Antibody Fv design against a Streptomyces response regulator

The target is a response regulator transcription factor from Streptomyces, possibly a single domain of it.

Target sequence: MTTLPPARYGTPLTGRELQILVRIAQGRTYAQIAADLGLSTASVCTHVRRLLAKLGARDRAHAVGIGMRTGLIGSHAVIRPGRRWLA

Starting Fv, numbered sequentially along each chain: VH: QVQLVQSGAEVKKPGASVKVSCKASGYTFTGDDINWVRQAPGQGLEWMGWIDPEDGNTNYAQKVQGRVTMTADTSTSTAYMDLRSLRSDDTAVYYCARMLIAASSGNYDEKDVWGQGTTVTVSS VL: DIVMTQTPLSLSVTPGQPASISCKSSQSLLLLGSPPLLYWYLQKPGQPPQLLIYEASNRFSGVPDRFSGSGSGTDFTLKISRVEAEDVGIYYCMQNDKSPYTFGQGTKVEIK

The predicted pose of the binder on its target:
């Protein structure tokens, strides 16, 4: 069964969706995420659409913010900038 | 509370197939991948692949691609790993595992759990 | 594939002394602004692996504070500040940054 019912707001993320959200928070592109996880880019897009719906997020940046506030992803997924980082 | 319980040891001849089961309890089975990792006697750990129980998608290590099928039965919360065309170098302990995949604030303390292992011996 | 190389492969330690294990990856595991997806496992004799450290430096639940992890990019280290008898086993680093997931060769830690 490769087709799922539409994702509902408030439904928990799957482990796959969490893997994708973590990598979005790390600034990876969909192509990079697909290669990293052994998925097609189309599959990544489908999972992103579903995780956005589950979180009630408008876009990927909003989803990362929700994920950090609710504890789905850790604060060190986004390292604060320093002078060395800007070099 | 979270447990992965695997089927018992198997002895097989070269060319046969083996199907190892992994029954999950204590968490939402469709919420995370099940990974399969094997360990030949005296050797290190080798990742074989994962199955996503939610949609049935799989990702296999190239070394076993074409000989392995991983499946999940959501009605019994059980994952299966079927390895075909067995060779003597497939002799190993096979583990199923729920692996921690992302950092969290400790909310995921039970998110890395391994089955007890299933010994598969392939001998003439 | 990302190759994970551990050194040493075997380590014999007097109880109460420190131990240090190196893990090097063939590709960088760090993007700016993110933790490395690098993990340390201990496999005690006759047991499945158990997670010690996730994302290079975070101790998993129930892991004693004598274990610590550090590193970034391609160079990672697991340290045990005072080795105890229960720490005997084989230590593996593992990455899940990119498929296929790969383990180091393992480091056997023994008490002498």
């Amino acid at each position: 069964m490769t087709t799922l019912p539409p994702a509902r707001y408030g439904t928990p993320l799957t482990g796959r969706e969490l893997q994708i959200l973590v990598r979005i928070a790390q600034g990876r592109t969909y192509a990079q995420i697909a290669a990293d996880l052994g998925l097609s880019t189309a599959s990544v897009c489908t999972h992103v659409r579903r995780l956005l719906a589950k979180l009630g997020a408008r876009d990927r940046a909003h989803a990362v913010g929700i994920g950090m506030r609710t504890g789905l992803i850790g604060s060190h997924a986004v390292i604060r900038p320093g002078r060395r980082w800007l070099a | 509370q979270v447990q992965l319980v695997q089927s018992g040891a198997e002895v097989k001849k070269p060319g046969a197939s083996v199907k190892v089961s992994c029954k999950a309890s204590g968490y939402t089975f469709t919420g995370d991948d099940i990974n399969w990792v094997r360990q030949a006697p005296g050797q290190g750990l080798e990742w074989m692949g994962w199955i996503d129980p939610e949609d049935g998608n799989t990702n296999y290590a190239q070394k076993v691609q074409g000989r392995v099928t991983m499946t999940a039965d959501t009605s019994t919360s059980t994952a299966y790993m079927d390895l075909r065309s067995l060779r003597s170098d497939d002799t190993a302990v096979y583990y199923c595992a729920r692996m921690l995949i992302a950092a969290s604030s400790g909310n995921y303390d039970e998110k890395d759990v391994w089955g007890q292992g299933t010994t598969v011996t392939v001998s003439s | 594939d990302i190759v994970m190389t551990q050194t040493p492969l075997s380590l014999s330690v007097t109880p109460g002394q420190p131990a240090s294990i190196s893990c090097k990856s063939s590709q960088s595991l760090l993007l700016l602004g993110s933790p490395p997806l690098l993990y340390w496992y201990l496999q005690k004799p006759g047991q499945p692996p158990q997670l010690l450290i996730y994302e290079a430096s975070n101790r998993f639940s129930g892991v004693p504070d004598r274990f610590s992890g550090s590193g970034s990019g391609t160079d990672f280290t697991l340290k045990i500040s005072r080795v105890e008898a229960e720490d005997v086993g084989i230590y593996y680093c593992m990455q899940n940054d990119k498929s296929p997931y790969t383990f180091g060769q393992g480091t056997k830690v023994e008490i002498k």

All structures and mutation effects here come from computation, not from experiment.

The first candidate combines VH A103→I with VL G33→K, and predicted affinity decreases relative to the starting design, which serves as the reference. VH A103 originally grazes target L72 and H76, while VL G33 lies near target H76, A77 and I79. The mutant cannot be placed reliably on the target. Both replacements add bulk, but their effects cannot be separated here.

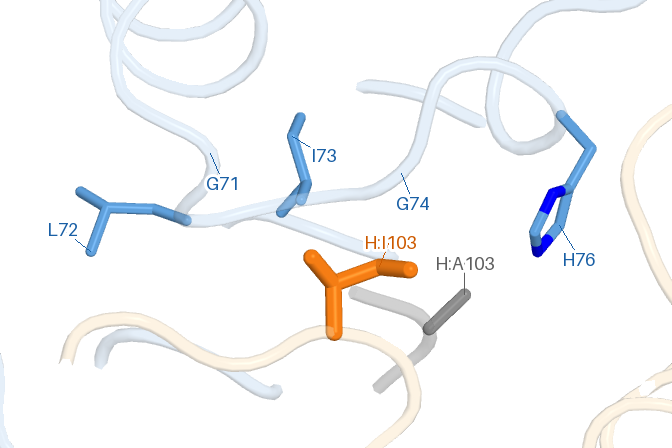
VH A103→I overlaid on the reference pose near target L72 and H76, with the old side chain gray, the new one orange and target residues blue. Only one of the repeated predictions is pictured each time, with dashes for its possible hydrogen bonds; the text follows the consensus of the predictions, so the two can differ.

VH D32→G has a negative predicted effect. The aspartate makes only marginal contact with target G15, and the glycine variant yields no dependable binding geometry. Glycine may loosen CDR-H1, where VH G31 forms a backbone hydrogen bond with target G15 and VH D33 a salt bridge with target R16.

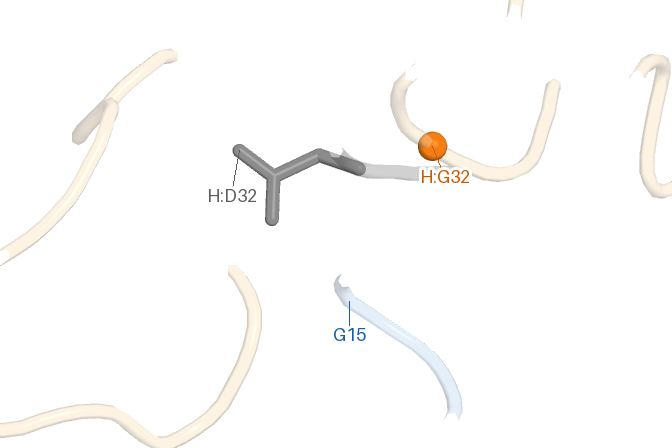
VH D32→G beside target G15.

With VL S99→R, predicted affinity decreases sharply. The serine in CDR-L3 shares a backbone hydrogen bond with target D36, whereas the arginine variant's position on the target is uncertain. Despite the nearby acid, a long, charged side chain seems poorly suited to this spot.

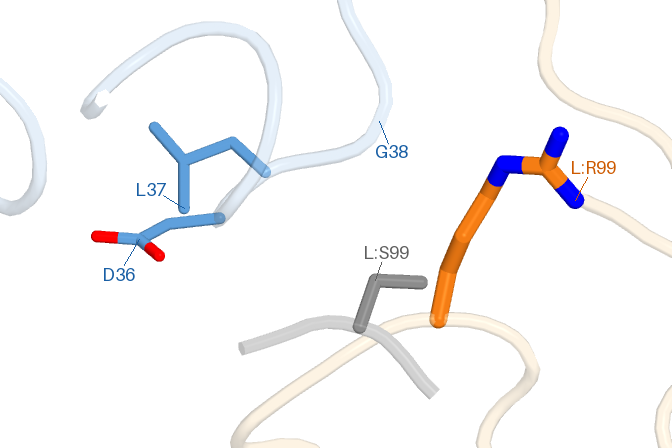
VL S99→R near target D36, L37 and G38.

Predicted affinity decreases for VL N96→D. The asparagine hydrogen-bonds to target R23 through its backbone, and no reliable complex emerges with aspartate. That bond does not need the side chain, so the contacts leave the loss unexplained.

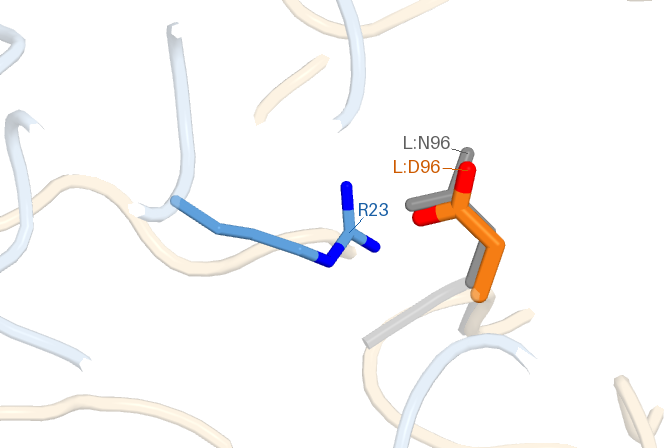
VL N96→D beside target R23.

VH A103→I on its own has a negative predicted effect. In place of the alanine's light contact with target L72 and H76, there is again no well-defined complex. The isoleucine is therefore unfavorable even without the VL lysine, perhaps because this part of CDR-H3 has little room.

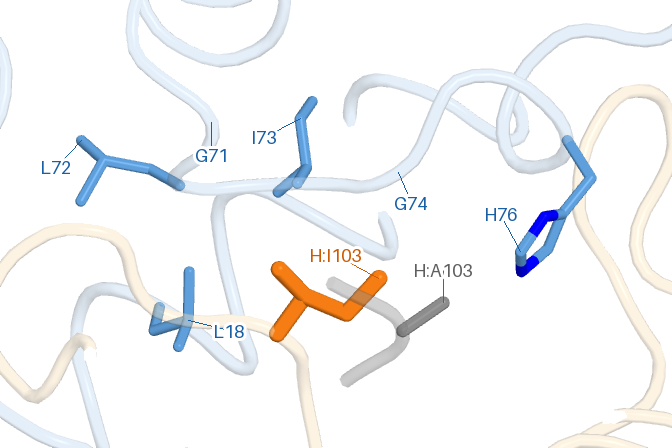
VH A103→I overlaid on the reference pose near target L72, I73 and H76.

For VL S99→V, predicted affinity increases. Valine keeps the backbone hydrogen bond with target D36 and adds nonpolar contact with target L37, which suggests that a compact hydrophobic group fits where arginine does not. The Fv also shifts: VL L37 replaces VH A102 against target V22, and VH E54 moves away from the similarly charged target E17. This candidate becomes the reference.

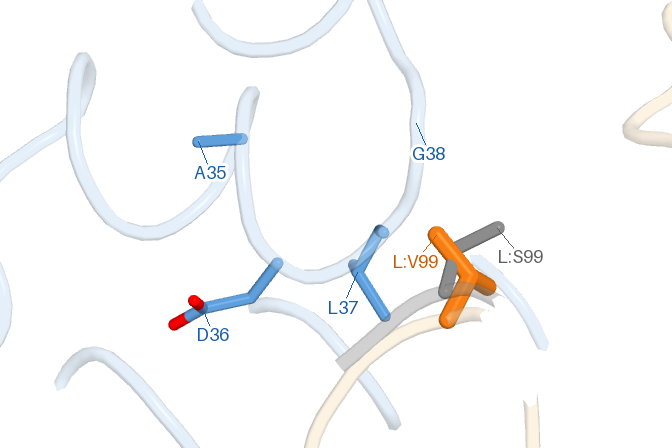
VL S99→V with target D36 and L37.

The predicted effect of VH E54→Y is negative. Both residues rest against target L4 from CDR-H2, and the tyrosine adds a hydrogen bond to target R50. Elsewhere, VL N58 gains contact and a hydrogen bond with target H76, but CDR-L1 loses the VL S34 hydrogen bond to target Q26 and the packing of VL L31 and P35 against target R28 and S75, respectively. These losses may outweigh the gains.

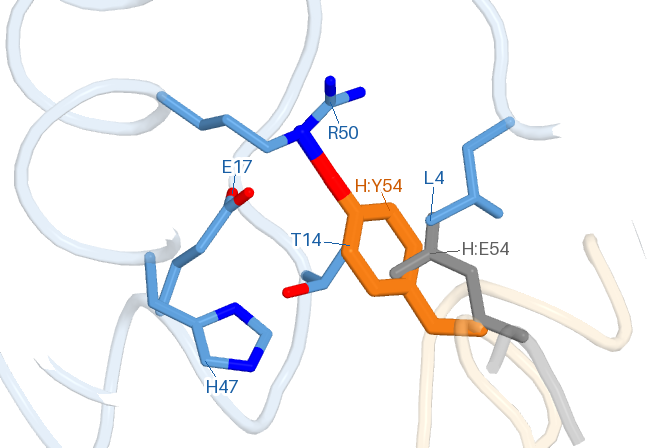
VH E54→Y among target L4, E17 and R50.

When VH A103→I is added to the reference carrying VL V99, predicted affinity decreases. The alanine skims target G71, L72, I73 and H76, while the isoleucine sits against target V22 in a shifted complex. VL L37 loses its own contact with that valine, and VH E54 returns close to target E17. The larger side chain appears to trade one hydrophobic contact for another while restoring a charge repulsion.

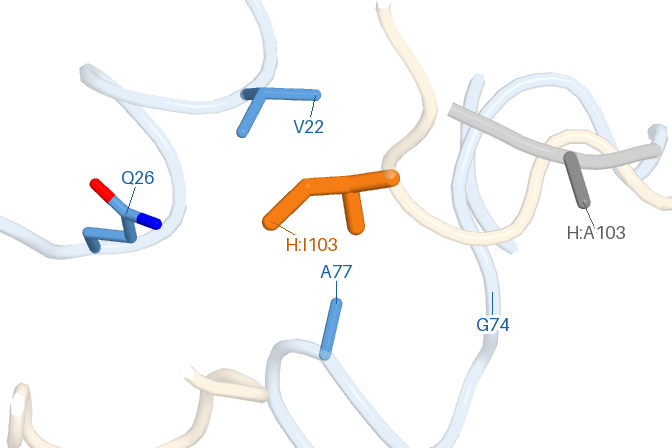
VH A103→I near target V22 and Q26, with the reference binder overlaid on the new pose.

VH D32→S leaves predicted affinity essentially unchanged. Serine, like aspartate, just brushes target G15, although the Fv moves. The charge thus seems dispensable, and the earlier glycine result may reflect backbone flexibility. The reference keeps its aspartate.

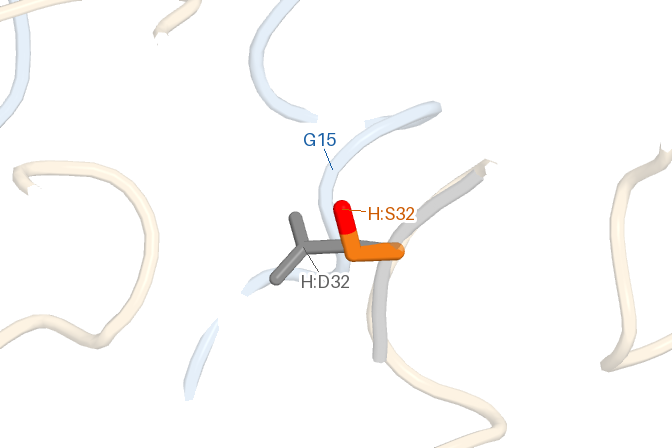
VH D32→S next to target G15.

Together, VL Y54→L and VL Y101→L have a negative predicted effect. Framework position 54 has no persistent target contact with either residue. In CDR-L3, VL Y101 hydrogen-bonds to target Q19, which a leucine side chain cannot do. The Fv repositions, giving VH N107 a backbone hydrogen bond with target L13 and bringing VH Y108 against target G15 and L18. The lost bond to target Q19 is a plausible cause, but neither mutation is tested alone.

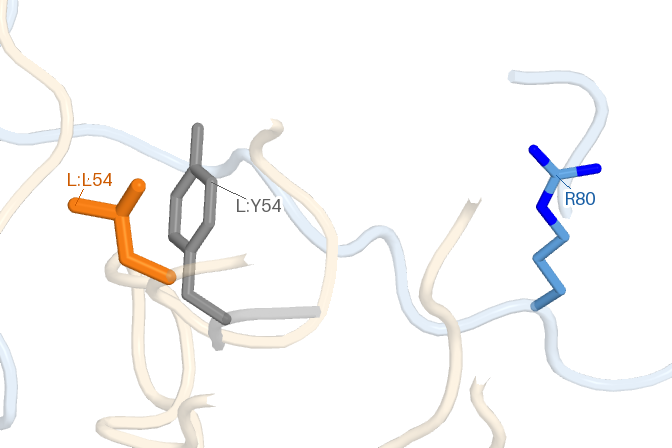
VL Y54→L with target R80.

Pairing VH D33→A with VL Y54→F decreases predicted affinity substantially. In the reference, VH D33 forms a salt bridge with target R16 and VL Y54 has no lasting target contact. The double mutant has no trustworthy placement. Removing the arginine's charge partner is the likelier explanation, though the phenylalanine may contribute.

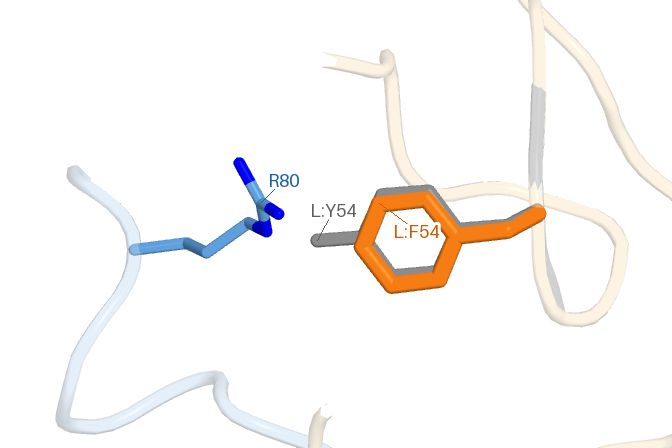
VL Y54→F overlaid on the reference pose near target R80.

With VL S34→D, the predicted effect is negative. The serine both touches and hydrogen-bonds to target Q26, while aspartate keeps the contact without the bond. VH I101 also parts from target L18, and VL P35 from target S75. A hydroxyl can donate a hydrogen bond and a carboxylate cannot, which may account for the difference.

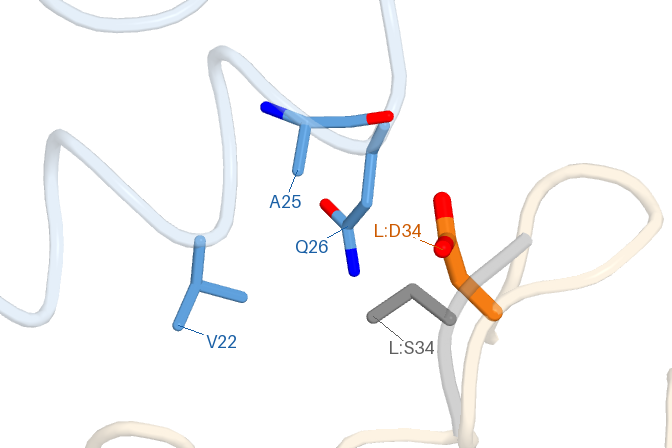
VL S34→D near target V22, A25 and Q26.

Predicted affinity increases when VH A102→Y is combined with VL P35→Q. The alanine in CDR-H3 contacts only target L18. Tyrosine covers target L18, V22 and I73 and hydrogen-bonds to the backbone of target G74, a good match for an aromatic ring with a polar tip. The glutamine gives up the proline's packing against target G74 and S75 for glancing contact with target Q26, S75 and H76.

As the complex shifts, VL D97 gains a salt bridge with target R23. Meanwhile VH I101 leaves target L18, VL L37 leaves target V22, and VH E54 approaches target E17. The tyrosine looks like the main contributor, although it is not tested separately. Both mutations enter the reference.

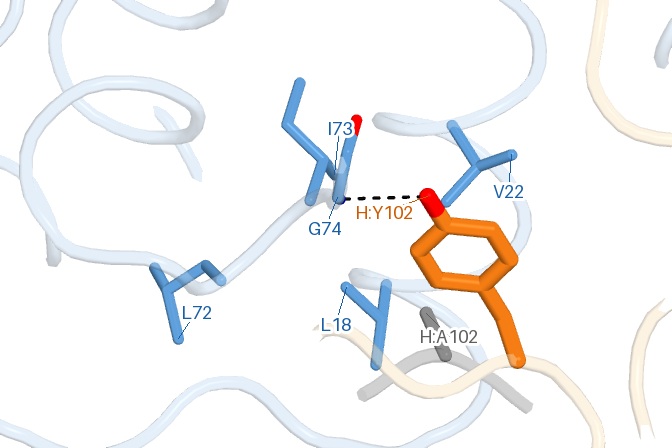
VH A102→Y with target L18, V22, I73 and G74.

VL N58→K has a strongly negative predicted effect. The asparagine in CDR-L2 has no stable target contact, and lysine only just reaches target S75. So small a contact change does not explain the size of the drop.

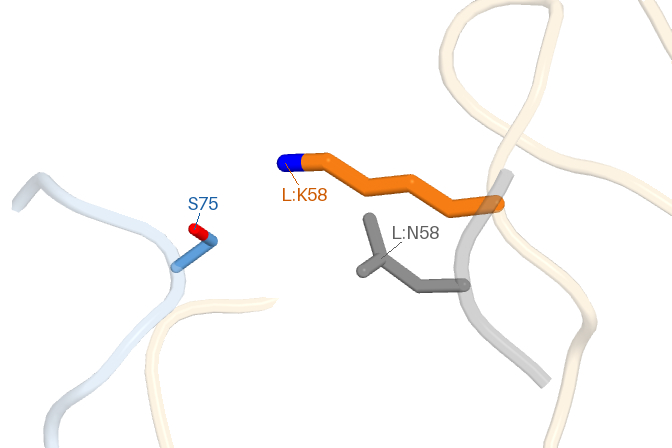
VL N58→K near target S75.

For VL P36→Y, predicted affinity increases greatly. Neither residue makes sustained contact with the target, so the effect is probably indirect, with the loss of proline's backbone constraint letting CDR-L1 settle differently. In the shifted complex, the VL L30 backbone hydrogen-bonds to target Q26, and VH S105 lies against target G71 and hydrogen-bonds to its backbone. VL L31 loses contact with target R28, and VL D97 is no longer close to the similarly charged target D36. This candidate becomes the reference.

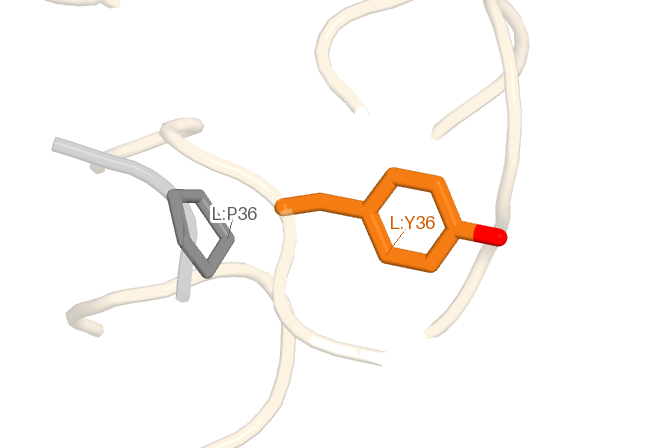
VL P36→Y, with no target residue close enough to be drawn.

The best design overall carries VH A102→Y and VL P35→Q, P36→Y and S99→V. Its predicted affinity is far higher than that of the starting design, and its interface is modelled with confidence.

Final Fv: VH: QVQLVQSGAEVKKPGASVKVSCKASGYTFTGDDINWVRQAPGQGLEWMGWIDPEDGNTNYAQKVQGRVTMTADTSTSTAYMDLRSLRSDDTAVYYCARMLIYASSGNYDEKDVWGQGTTVTVSS VL: DIVMTQTPLSLSVTPGQPASISCKSSQSLLLLGSQYLLYWYLQKPGQPPQLLIYEASNRFSGVPDRFSGSGSGTDFTLKISRVEAEDVGIYYCMQNDKVPYTFGQGTKVEIK

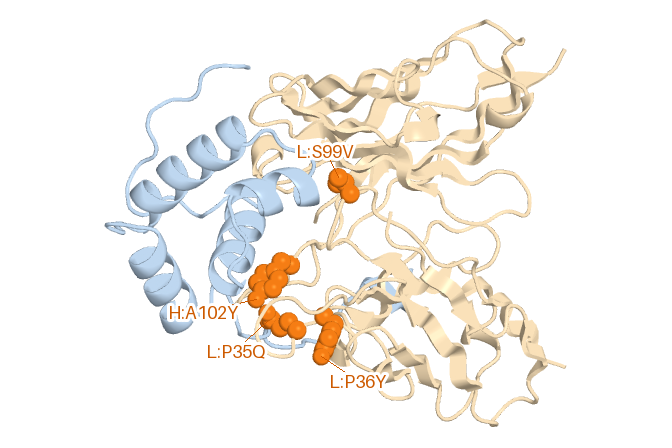
The final complex, with the target pale blue, the binder pale orange and the side chains that differ from the start as orange spheres.

The predictions favor a binder that covers the hydrophobic patch around target L18, V22 and I73, here with VH Y102 and the neighboring VL L31 and L32. Acidic residues meet the target's arginines: VH D33 and D52 pair with target R16, VL D97 with target R23 and R28, and VH E110 with target R83. At target D36 and L37, the favored arrangement is a basic VL K98 beside a compact nonpolar VL V99.

Hydrogen bonds complete the modelled interface, from VH G31 to target G15, VL Y101 to target Q19, the CDR-L1 backbone to target Q26, and VH S104 and S105 to the target backbone around G71. VH W50 lies against target R16 and L39, and the VL framework against target W85, though no candidate mutates these contacts. The predictions also favor tyrosine over proline at VL 36, outside the direct contacts.

In the backgrounds tested, the predictions disfavor isoleucine at VH 103, glycine at VH 32, tyrosine at VH 54, arginine at VL 99, lysine at VL 58, and aspartate at VL 34 or 96. VH D33 and VL Y101 also seem worth keeping, although that evidence comes only from double mutants.